Researcher: The target is a ribbon-helix-helix domain-containing protein from Acetobacter.

Target sequence: MSSHLRKRSLILSGHDTSVALEPDFWDVLEEMADACQQPLPVLVARVDAERLPPRSLASALRVHALNWLRKQVNATTDDKAEPHSTKNI

Starting nanobody: EVQLVESGGGVVQPGGSLRLSCAASGFSIPLYDMSWVRQAPGKGPEWVSSIYFGGGRTLYADSVKGRFTISRDNSKNTLYLQMNSLRPEDTALYYCAKESIDTQALDYSSQGTLVTVSS

Structure prediction before any mutation:
Amino acid sequence: MSSHLRKRSLILSGHDTSVALEPDFWDVLEEMADACQQPLPVLVARVDAERLPPRSLASALRVHALNWLRKQVNATTDDKAEPHSTKNI
Amino acid sequence: EVQLVESGGGVVQPGGSLRLSCAASGFSIPLYDMSWVRQAPGKGPEWVSSIYFGGGRTLYADSVKGRFTISRDNSKNTLYLQMNSLRPEDTALYYCAKESIDTQALDYSSQGTLVTVSS
């Protein structure tokens, strides 16, 4: 496995923060930011603000990307009307 | 800080239409999956519709598919539910909800607006 972490510096809640993710995760997060027409730092800041301790920001970002991709897979089957996210209403 | 305020409920005849609005403050609607949920008197909550962030994908419960349309206006930070061809079984308290990025559970919801469909 030649996967390497890529660092990006971001200002989150007024602090310089360094986040390291595999390049494939950065690619997906960029796609997500483009899809919602928001800058990537805005997306990252929102994930940081909503993450629950002790989860690291890197972990929260990976999981966010994973959940988005899973929803994309479900969307390719047009008849699936059961969003997984409505649990425990 | 996070607030969802809904409006547009009321009494309507079967076959009628209503448009519900849900204005958000404290967060940007395009960054989140958003849902409409309804609760009929004496029943548990029932998911109605969702709009996924980013992709614009919309989902509907079978009971409302073809009659209801979820949409959003990013410039007004507002979620909508257009309800057409209303039936008495659509009578419920309707509220909008934001999904948590971290848990995928609904973490904030509006108070609800009553929709009554009566003949």

Modeller: All structures and binding changes discussed here are computed predictions, not experimental observations.

Researcher: Numbering each chain sequentially, what does binder Leu59 to Met do?

Modeller: The starting design has no reliable placement on the target, so Leu59 has no assignable partners. The replacement is predicted to be neutral. Placement stays uncertain, and the start remains the incumbent.

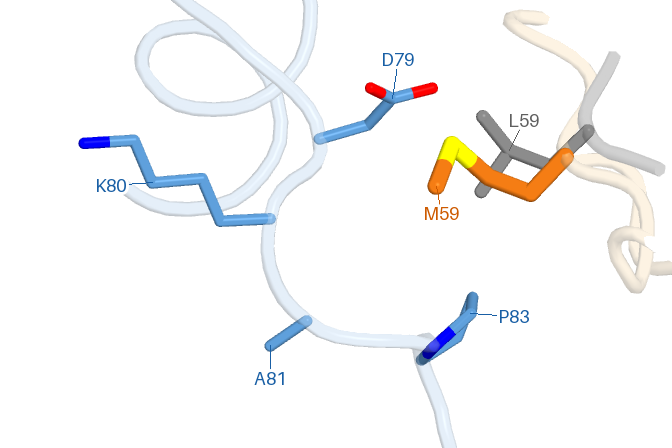
Binder Leu59 to Met, with the old side chain gray, the new one orange, and target Asp79, Lys80, Ala81 and Pro83 blue. Dashes in these pictures mark polar contacts in a single prediction; the text follows the consensus of the predictions, so the two can differ.

Researcher: What about binder Leu31 to Lys, Lys98 to Arg and Ala105 to Trp?

Modeller: Their original contacts are unknown too. This candidate comes out behind in the prediction, with no trustworthy pose to explain why.

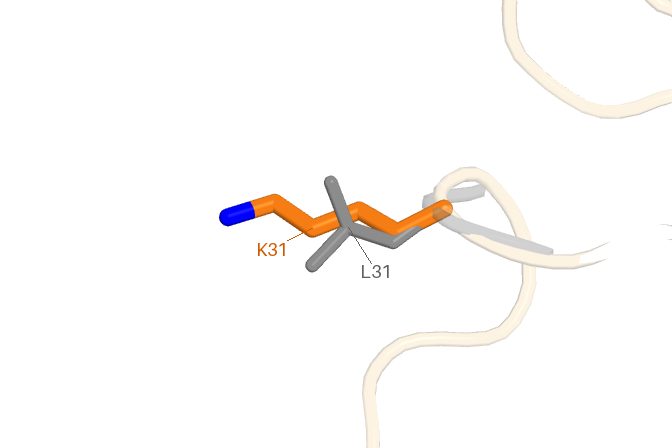
Binder Leu31 to Lys, with the old binder overlaid on the new pose and no target residue near enough to draw.

Researcher: And binder Tyr52 to Lys, Phe53 to Asn and Glu99 to His?

Modeller: Predicted binding is weaker. Aromatic surface and a negative charge are removed, but neither design docks convincingly, so the cause is unclear.

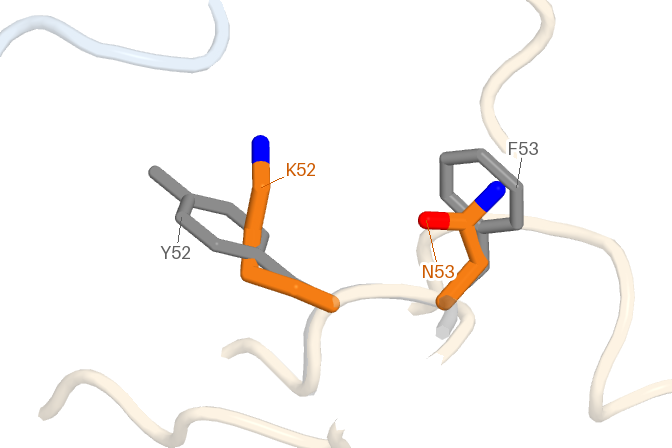
Binder Phe53 to Asn and Tyr52 to Lys, with the old binder overlaid on the new pose and no target residue in range.

Researcher: Suppose the only replacement is binder Ala105 to Arg?

Modeller: The modelled interaction is essentially unchanged. The added positive charge leaves the nanobody's position unresolved, and the incumbent stays.

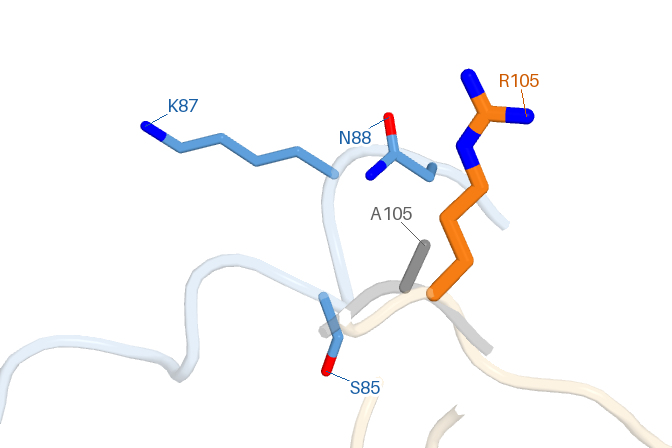
Binder Ala105 to Arg near target Ser85, Lys87 and Asn88.

Researcher: How do binder Pro30 to Glu and Gln104 to Leu fare?

Modeller: The pair is predicted to be deleterious. Again, there are no dependable contacts to interpret before or after.

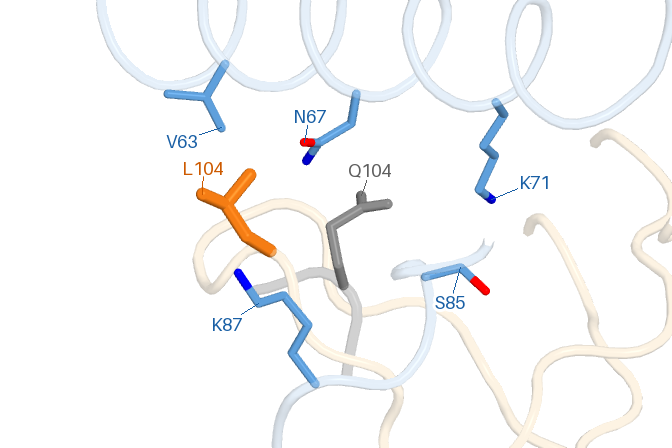
Binder Gln104 to Leu with target Val63, Asn67, Lys71, Ser85 and Lys87.

Researcher: What happens with binder Leu31 to Tyr and Ser35 to His?

Modeller: Neither original residue has known partners. Predicted binding is far stronger, and this becomes the incumbent. A defined pose emerges: Tyr31 rests against target Cys36, Gln38 and Arg46, while His35 meets target Pro83 and Thr86. The rings may anchor separate patches, though their contributions cannot be separated here.

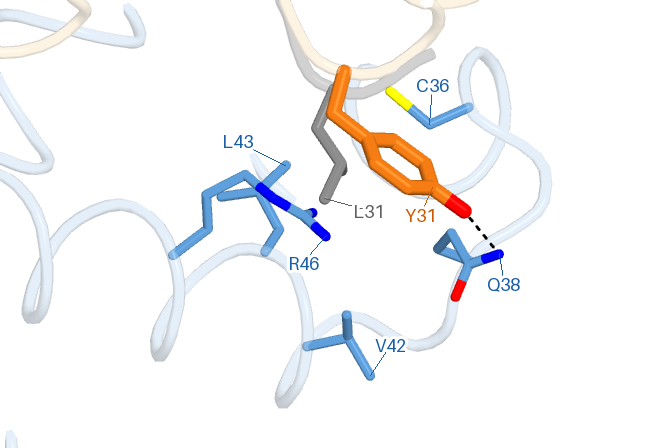
Binder Leu31 to Tyr with target Cys36, Gln38, Val42, Leu43 and Arg46.

Researcher: From there, binder Tyr31 to Thr, Tyr32 to Asp and Arg57 to Ser?

Modeller: Tyr31 occupies that Cys36 patch. Tyr32 touches target Arg46 and hydrogen-bonds to Glu50, while Arg57 touches target Ala75 and bonds to the Gln72 backbone. The modelled interaction gets much weaker. Thr31 and Ser57 only graze the target. Asp32 forms a salt bridge with target Arg46 but sits near negative Glu50, so repulsion and lost packing probably outweigh the gain.

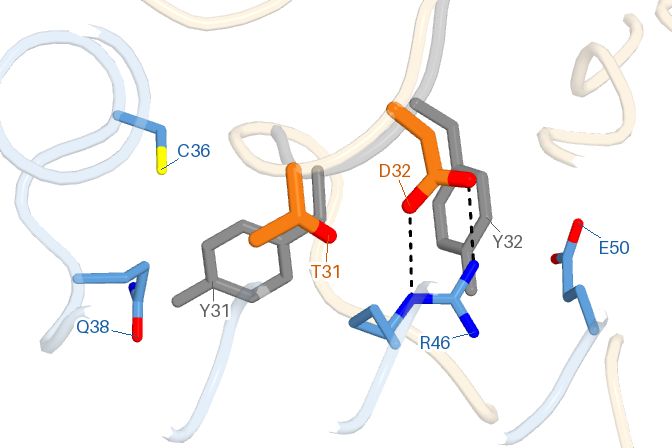
Binder Tyr31 to Thr and Tyr32 to Asp with target Cys36, Gln38, Arg46 and Glu50.

Researcher: What about binder Tyr52 to Gly?

Modeller: Tyr52 lies against target Lys71. The candidate is expected to be a far weaker binder, and it loses its defined pose. The ring probably supports the interface by covering lysine's hydrocarbon stem, although glycine could also loosen the binder's loop.

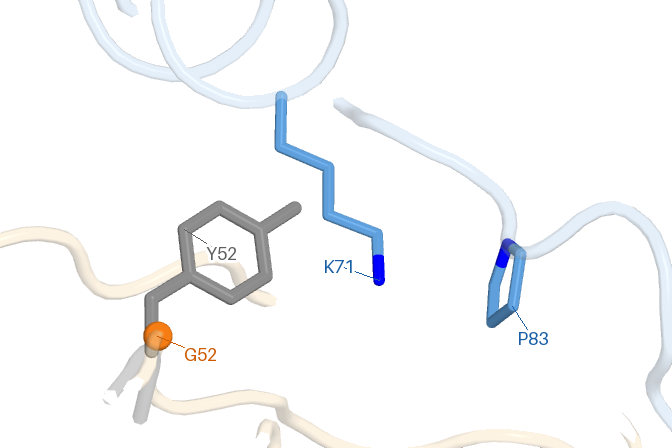
Binder Tyr52 to Gly with target Lys71 and Pro83.

Researcher: And binder Tyr31 to Asp, Phe53 to Tyr and Gly55 to Tyr?

Modeller: Tyr31 covers target Cys36, Gln38 and Arg46; Phe53 sits among target Met32, Cys36, His64 and Trp68; Gly55 brushes target Ala35. This comes out far behind in the prediction, without a credible pose. Charge or extra bulk may suit this largely nonpolar surface poorly, but no single replacement can be blamed.

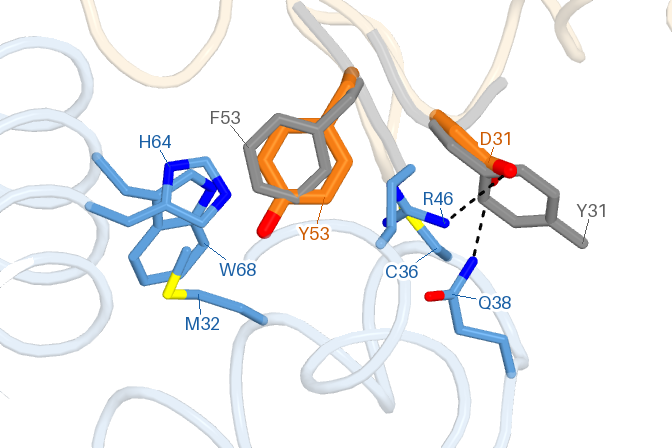
Binder Phe53 to Tyr and Tyr31 to Asp with target Met32, Cys36, Gln38, Arg46, His64 and Trp68.

Researcher: How about binder Tyr31 to Leu with Gln104 to Gly?

Modeller: Tyr31 has those same partners, and Gln104 lies against target Asn67, hydrogen-bonding to it. Predicted binding is weaker. Leu31 keeps tyrosine's partners, whereas Gly104 merely skims target Ser85. Losing the Asn67 bond is a plausible cause, though it is not isolated.

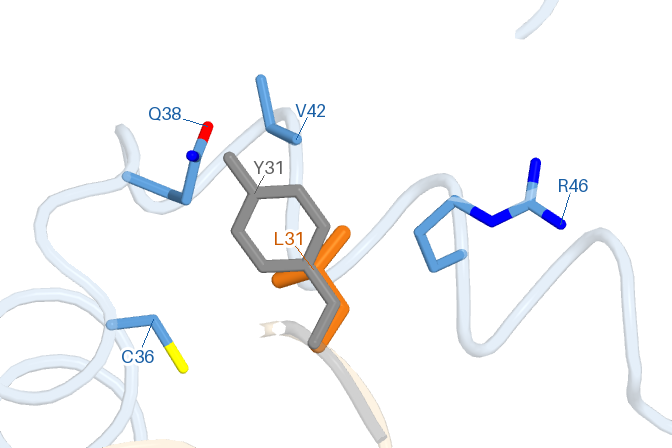
Binder Tyr31 to Leu with target Cys36, Gln38, Val42 and Arg46.

Researcher: What of binder Ser28 to Pro, Tyr31 to Leu and His35 to Ser?

Modeller: Ser28 has no lasting contact, Tyr31 covers the target's Cys36 patch, and His35 meets target Pro83 and Thr86. The combination is predicted to be deleterious. Pro28 reaches target Arg46, and Leu31 adds target Val42 and Leu43. However, Ser35 holds nothing steadily, the pose shifts, and binder Glu99 loses target Ser85. A looser hold around that target segment may be responsible.

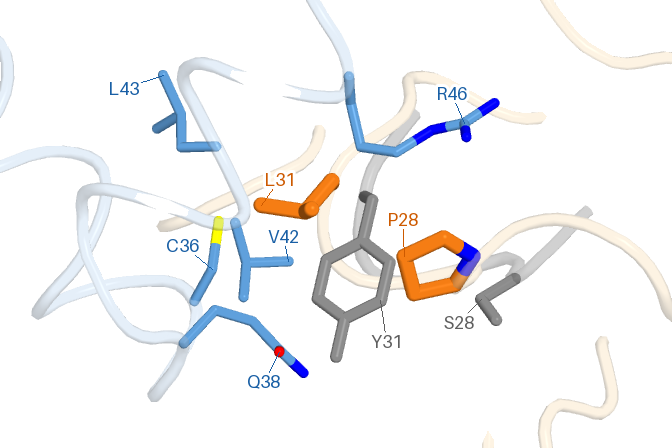
Binder Tyr31 to Leu and Ser28 to Pro with target Cys36, Gln38, Val42, Leu43 and Arg46.

Researcher: And binder Ser28 to Pro and Tyr31 to Leu with Asp102 to Glu?

Modeller: Positions 28 and 31 begin as before. Asp102 touches target Arg51, hydrogen-bonds to the Leu52 backbone and pairs with Arg55. The modelled interaction gets stronger, and all three replacements enter the incumbent. Pro28 and Leu31 repeat their new contacts, now with His35 retained. Glu102 keeps the salt bridge and adds packing against target Leu52 and Arg55, perhaps through its longer reach. Binder Tyr32 also gains a hydrogen bond to target Arg46. The credit belongs to the combination.

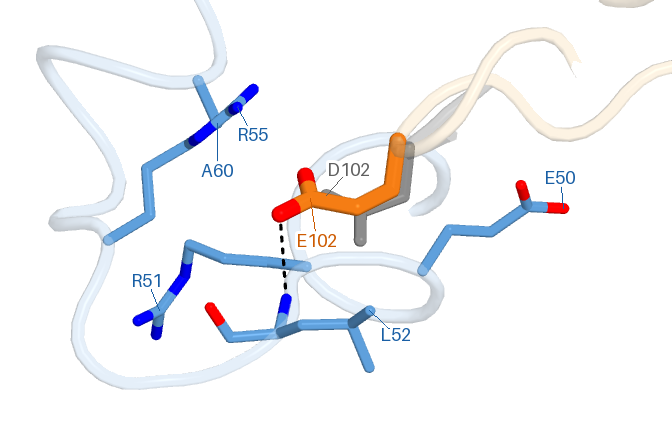
Binder Asp102 to Glu with target Glu50, Arg51, Leu52, Arg55 and Ala60.

Researcher: What does binder Phe53 to Ser do?

Modeller: Phe53 nestles among target Met32, Cys36, His64 and Trp68. The replacement is predicted to be neutral, so the incumbent stands. Ser53 only brushes target Cys36 and Trp68. Contacts come and go elsewhere, and gains such as binder Pro30 against target Cys36 may compensate. A well-packed ring can apparently be dispensable.

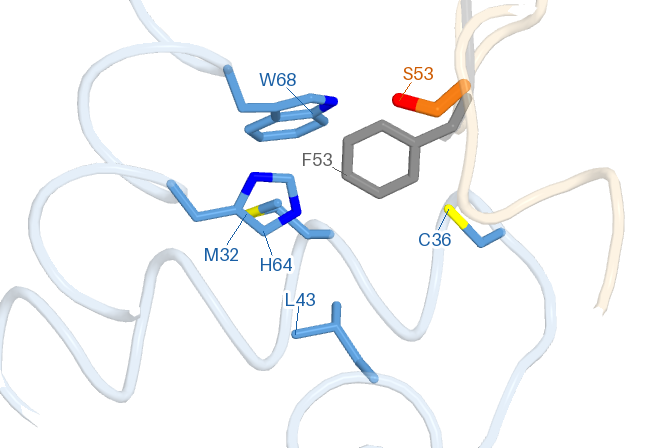
Binder Phe53 to Ser with target Met32, Cys36, Leu43, His64 and Trp68.

Researcher: And binder Pro28 to Trp?

Modeller: Pro28 leans on target Arg46. This candidate is expected to be a weaker binder. Trp28 meets target Gln38 instead, while binder Leu31 loses that partner and binder Ile101 loses target Arg46. The bulky ring seems to disturb nearby packing.

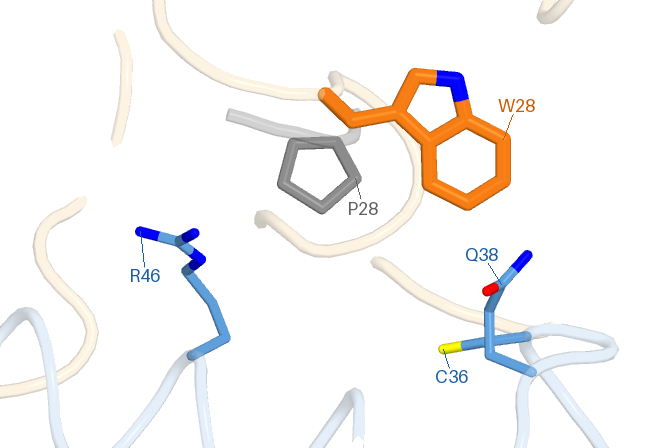
Binder Pro28 to Trp with target Cys36, Gln38 and Arg46.

Researcher: How do binder Leu31 to Met, Ser50 to Met and Phe53 to Leu compare?

Modeller: Leu31 covers the target patch from Cys36 to Arg46, Ser50 grazes target Pro83, and Phe53 lies by target His64 and Trp68. The candidate comes out behind in the prediction. Met31 keeps leucine's partners, Leu53 loses target His64, and Met50 presses against target Pro83. Binder His35 loses target Pro83 and Thr86, suggesting that Met50 crowds it out, though the other replacements could contribute.

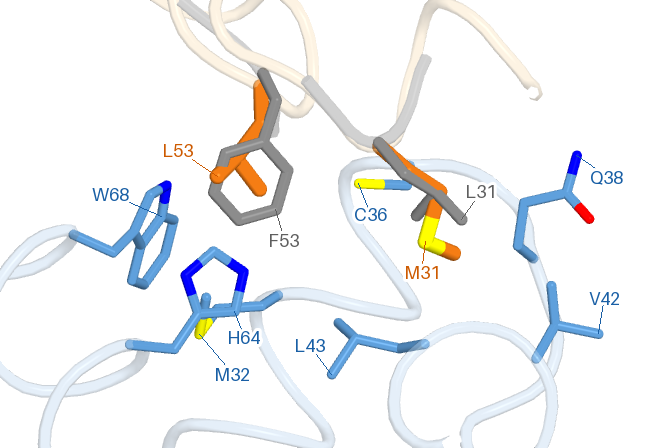
Binder Leu31 to Met and Phe53 to Leu with target Met32, Cys36, Gln38, Val42, Leu43, His64 and Trp68.

Researcher: What about binder Tyr32 to Phe, Leu59 to Gly and Ile101 to Val?

Modeller: Tyr32 hydrogen-bonds to target Arg46 and Glu50, Leu59 touches target Pro83, and Ile101 fits against target Arg46, Val47, Glu50 and His64. Predicted binding is much weaker. Phe32 lacks the hydroxyl for those bonds, Gly59 loses contact, and Val101 retains only target His64 and a backbone bond to Glu50. These losses probably add up.

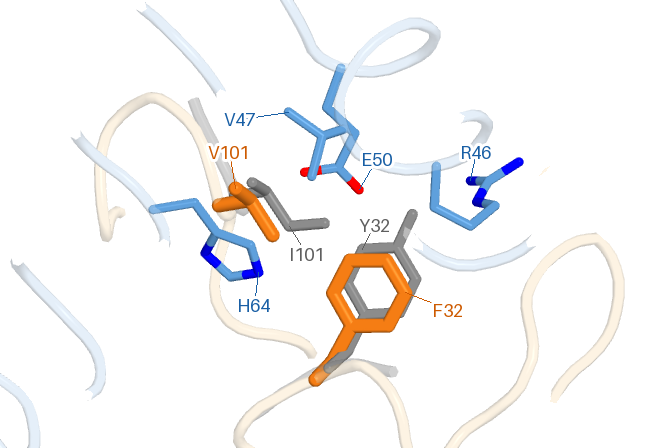
Binder Ile101 to Val and Tyr32 to Phe with target Arg46, Val47, Glu50 and His64.

Researcher: And binder Arg57 to Val?

Modeller: In the incumbent, Arg57 touches target Ala75 and hydrogen-bonds to its backbone. The replacement is predicted to be beneficial and is kept. Val57 preserves the packing without the bond, and binder Tyr52 gains target Pro83. A compact nonpolar side chain may suit alanine better than a long, flexible, charged one.

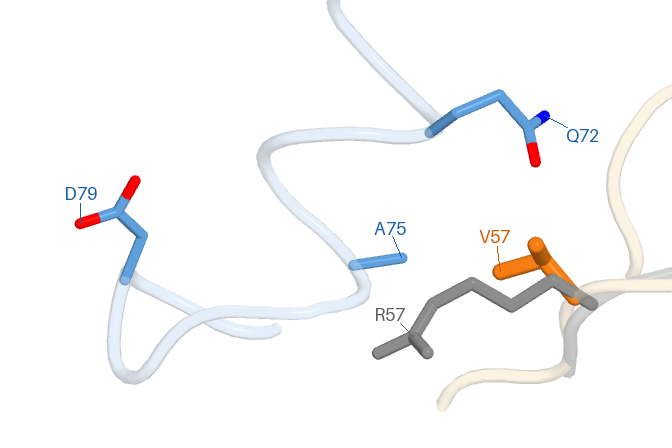
Binder Arg57 to Val with target Gln72, Ala75 and Asp79.

Researcher: Which design is best overall?

Modeller: This incumbent, carrying Ser28 to Pro, Ser35 to His, Arg57 to Val and Asp102 to Glu, with Leu31 restored. It is expected to be a far stronger binder than the start, though its modelled interface is only moderately certain.

Final sequence: EVQLVESGGGVVQPGGSLRLSCAASGFPIPLYDMHWVRQAPGKGPEWVSSIYFGGGVTLYADSVKGRFTISRDNSKNTLYLQMNSLRPEDTALYYCAKESIETQALDYSSQGTLVTVSS

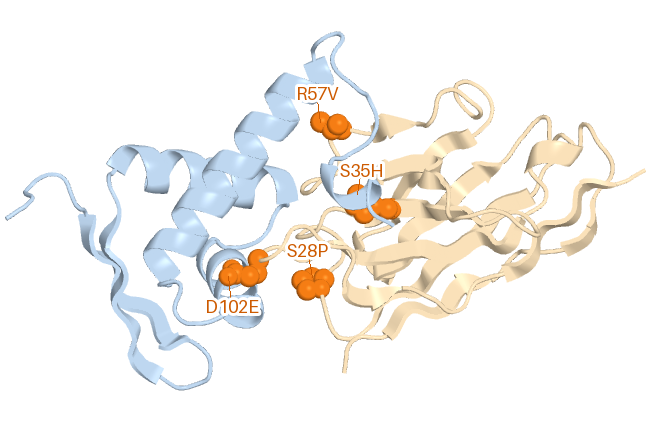
The final complex, with the target pale blue, the binder pale orange and side chains differing from the start as orange spheres.

Researcher: So what does this target want from a binder?

Modeller: Around target Cys36 to Glu50, the predictions favor binder Pro28, leucine or tyrosine at 31, a hydrogen-bonding Tyr32 and a nonpolar Ile101. They favor an acidic Glu102 facing target Arg55, His35 with room to reach target Pro83 and Thr86, an aromatic Tyr52 against target Lys71, and compact Val57 beside target Ala75. Binder Asp33 and Glu99 also form modelled salt bridges with target Lys71, while the ring at binder 53 appears optional.

The predictions disfavor glycine at binder 52 and tryptophan at 28. With less certainty, because those replacements come in groups, they also disfavor aspartate at binder 31 or 32, methionine at 50, and stripping the side chains from 59 or 104.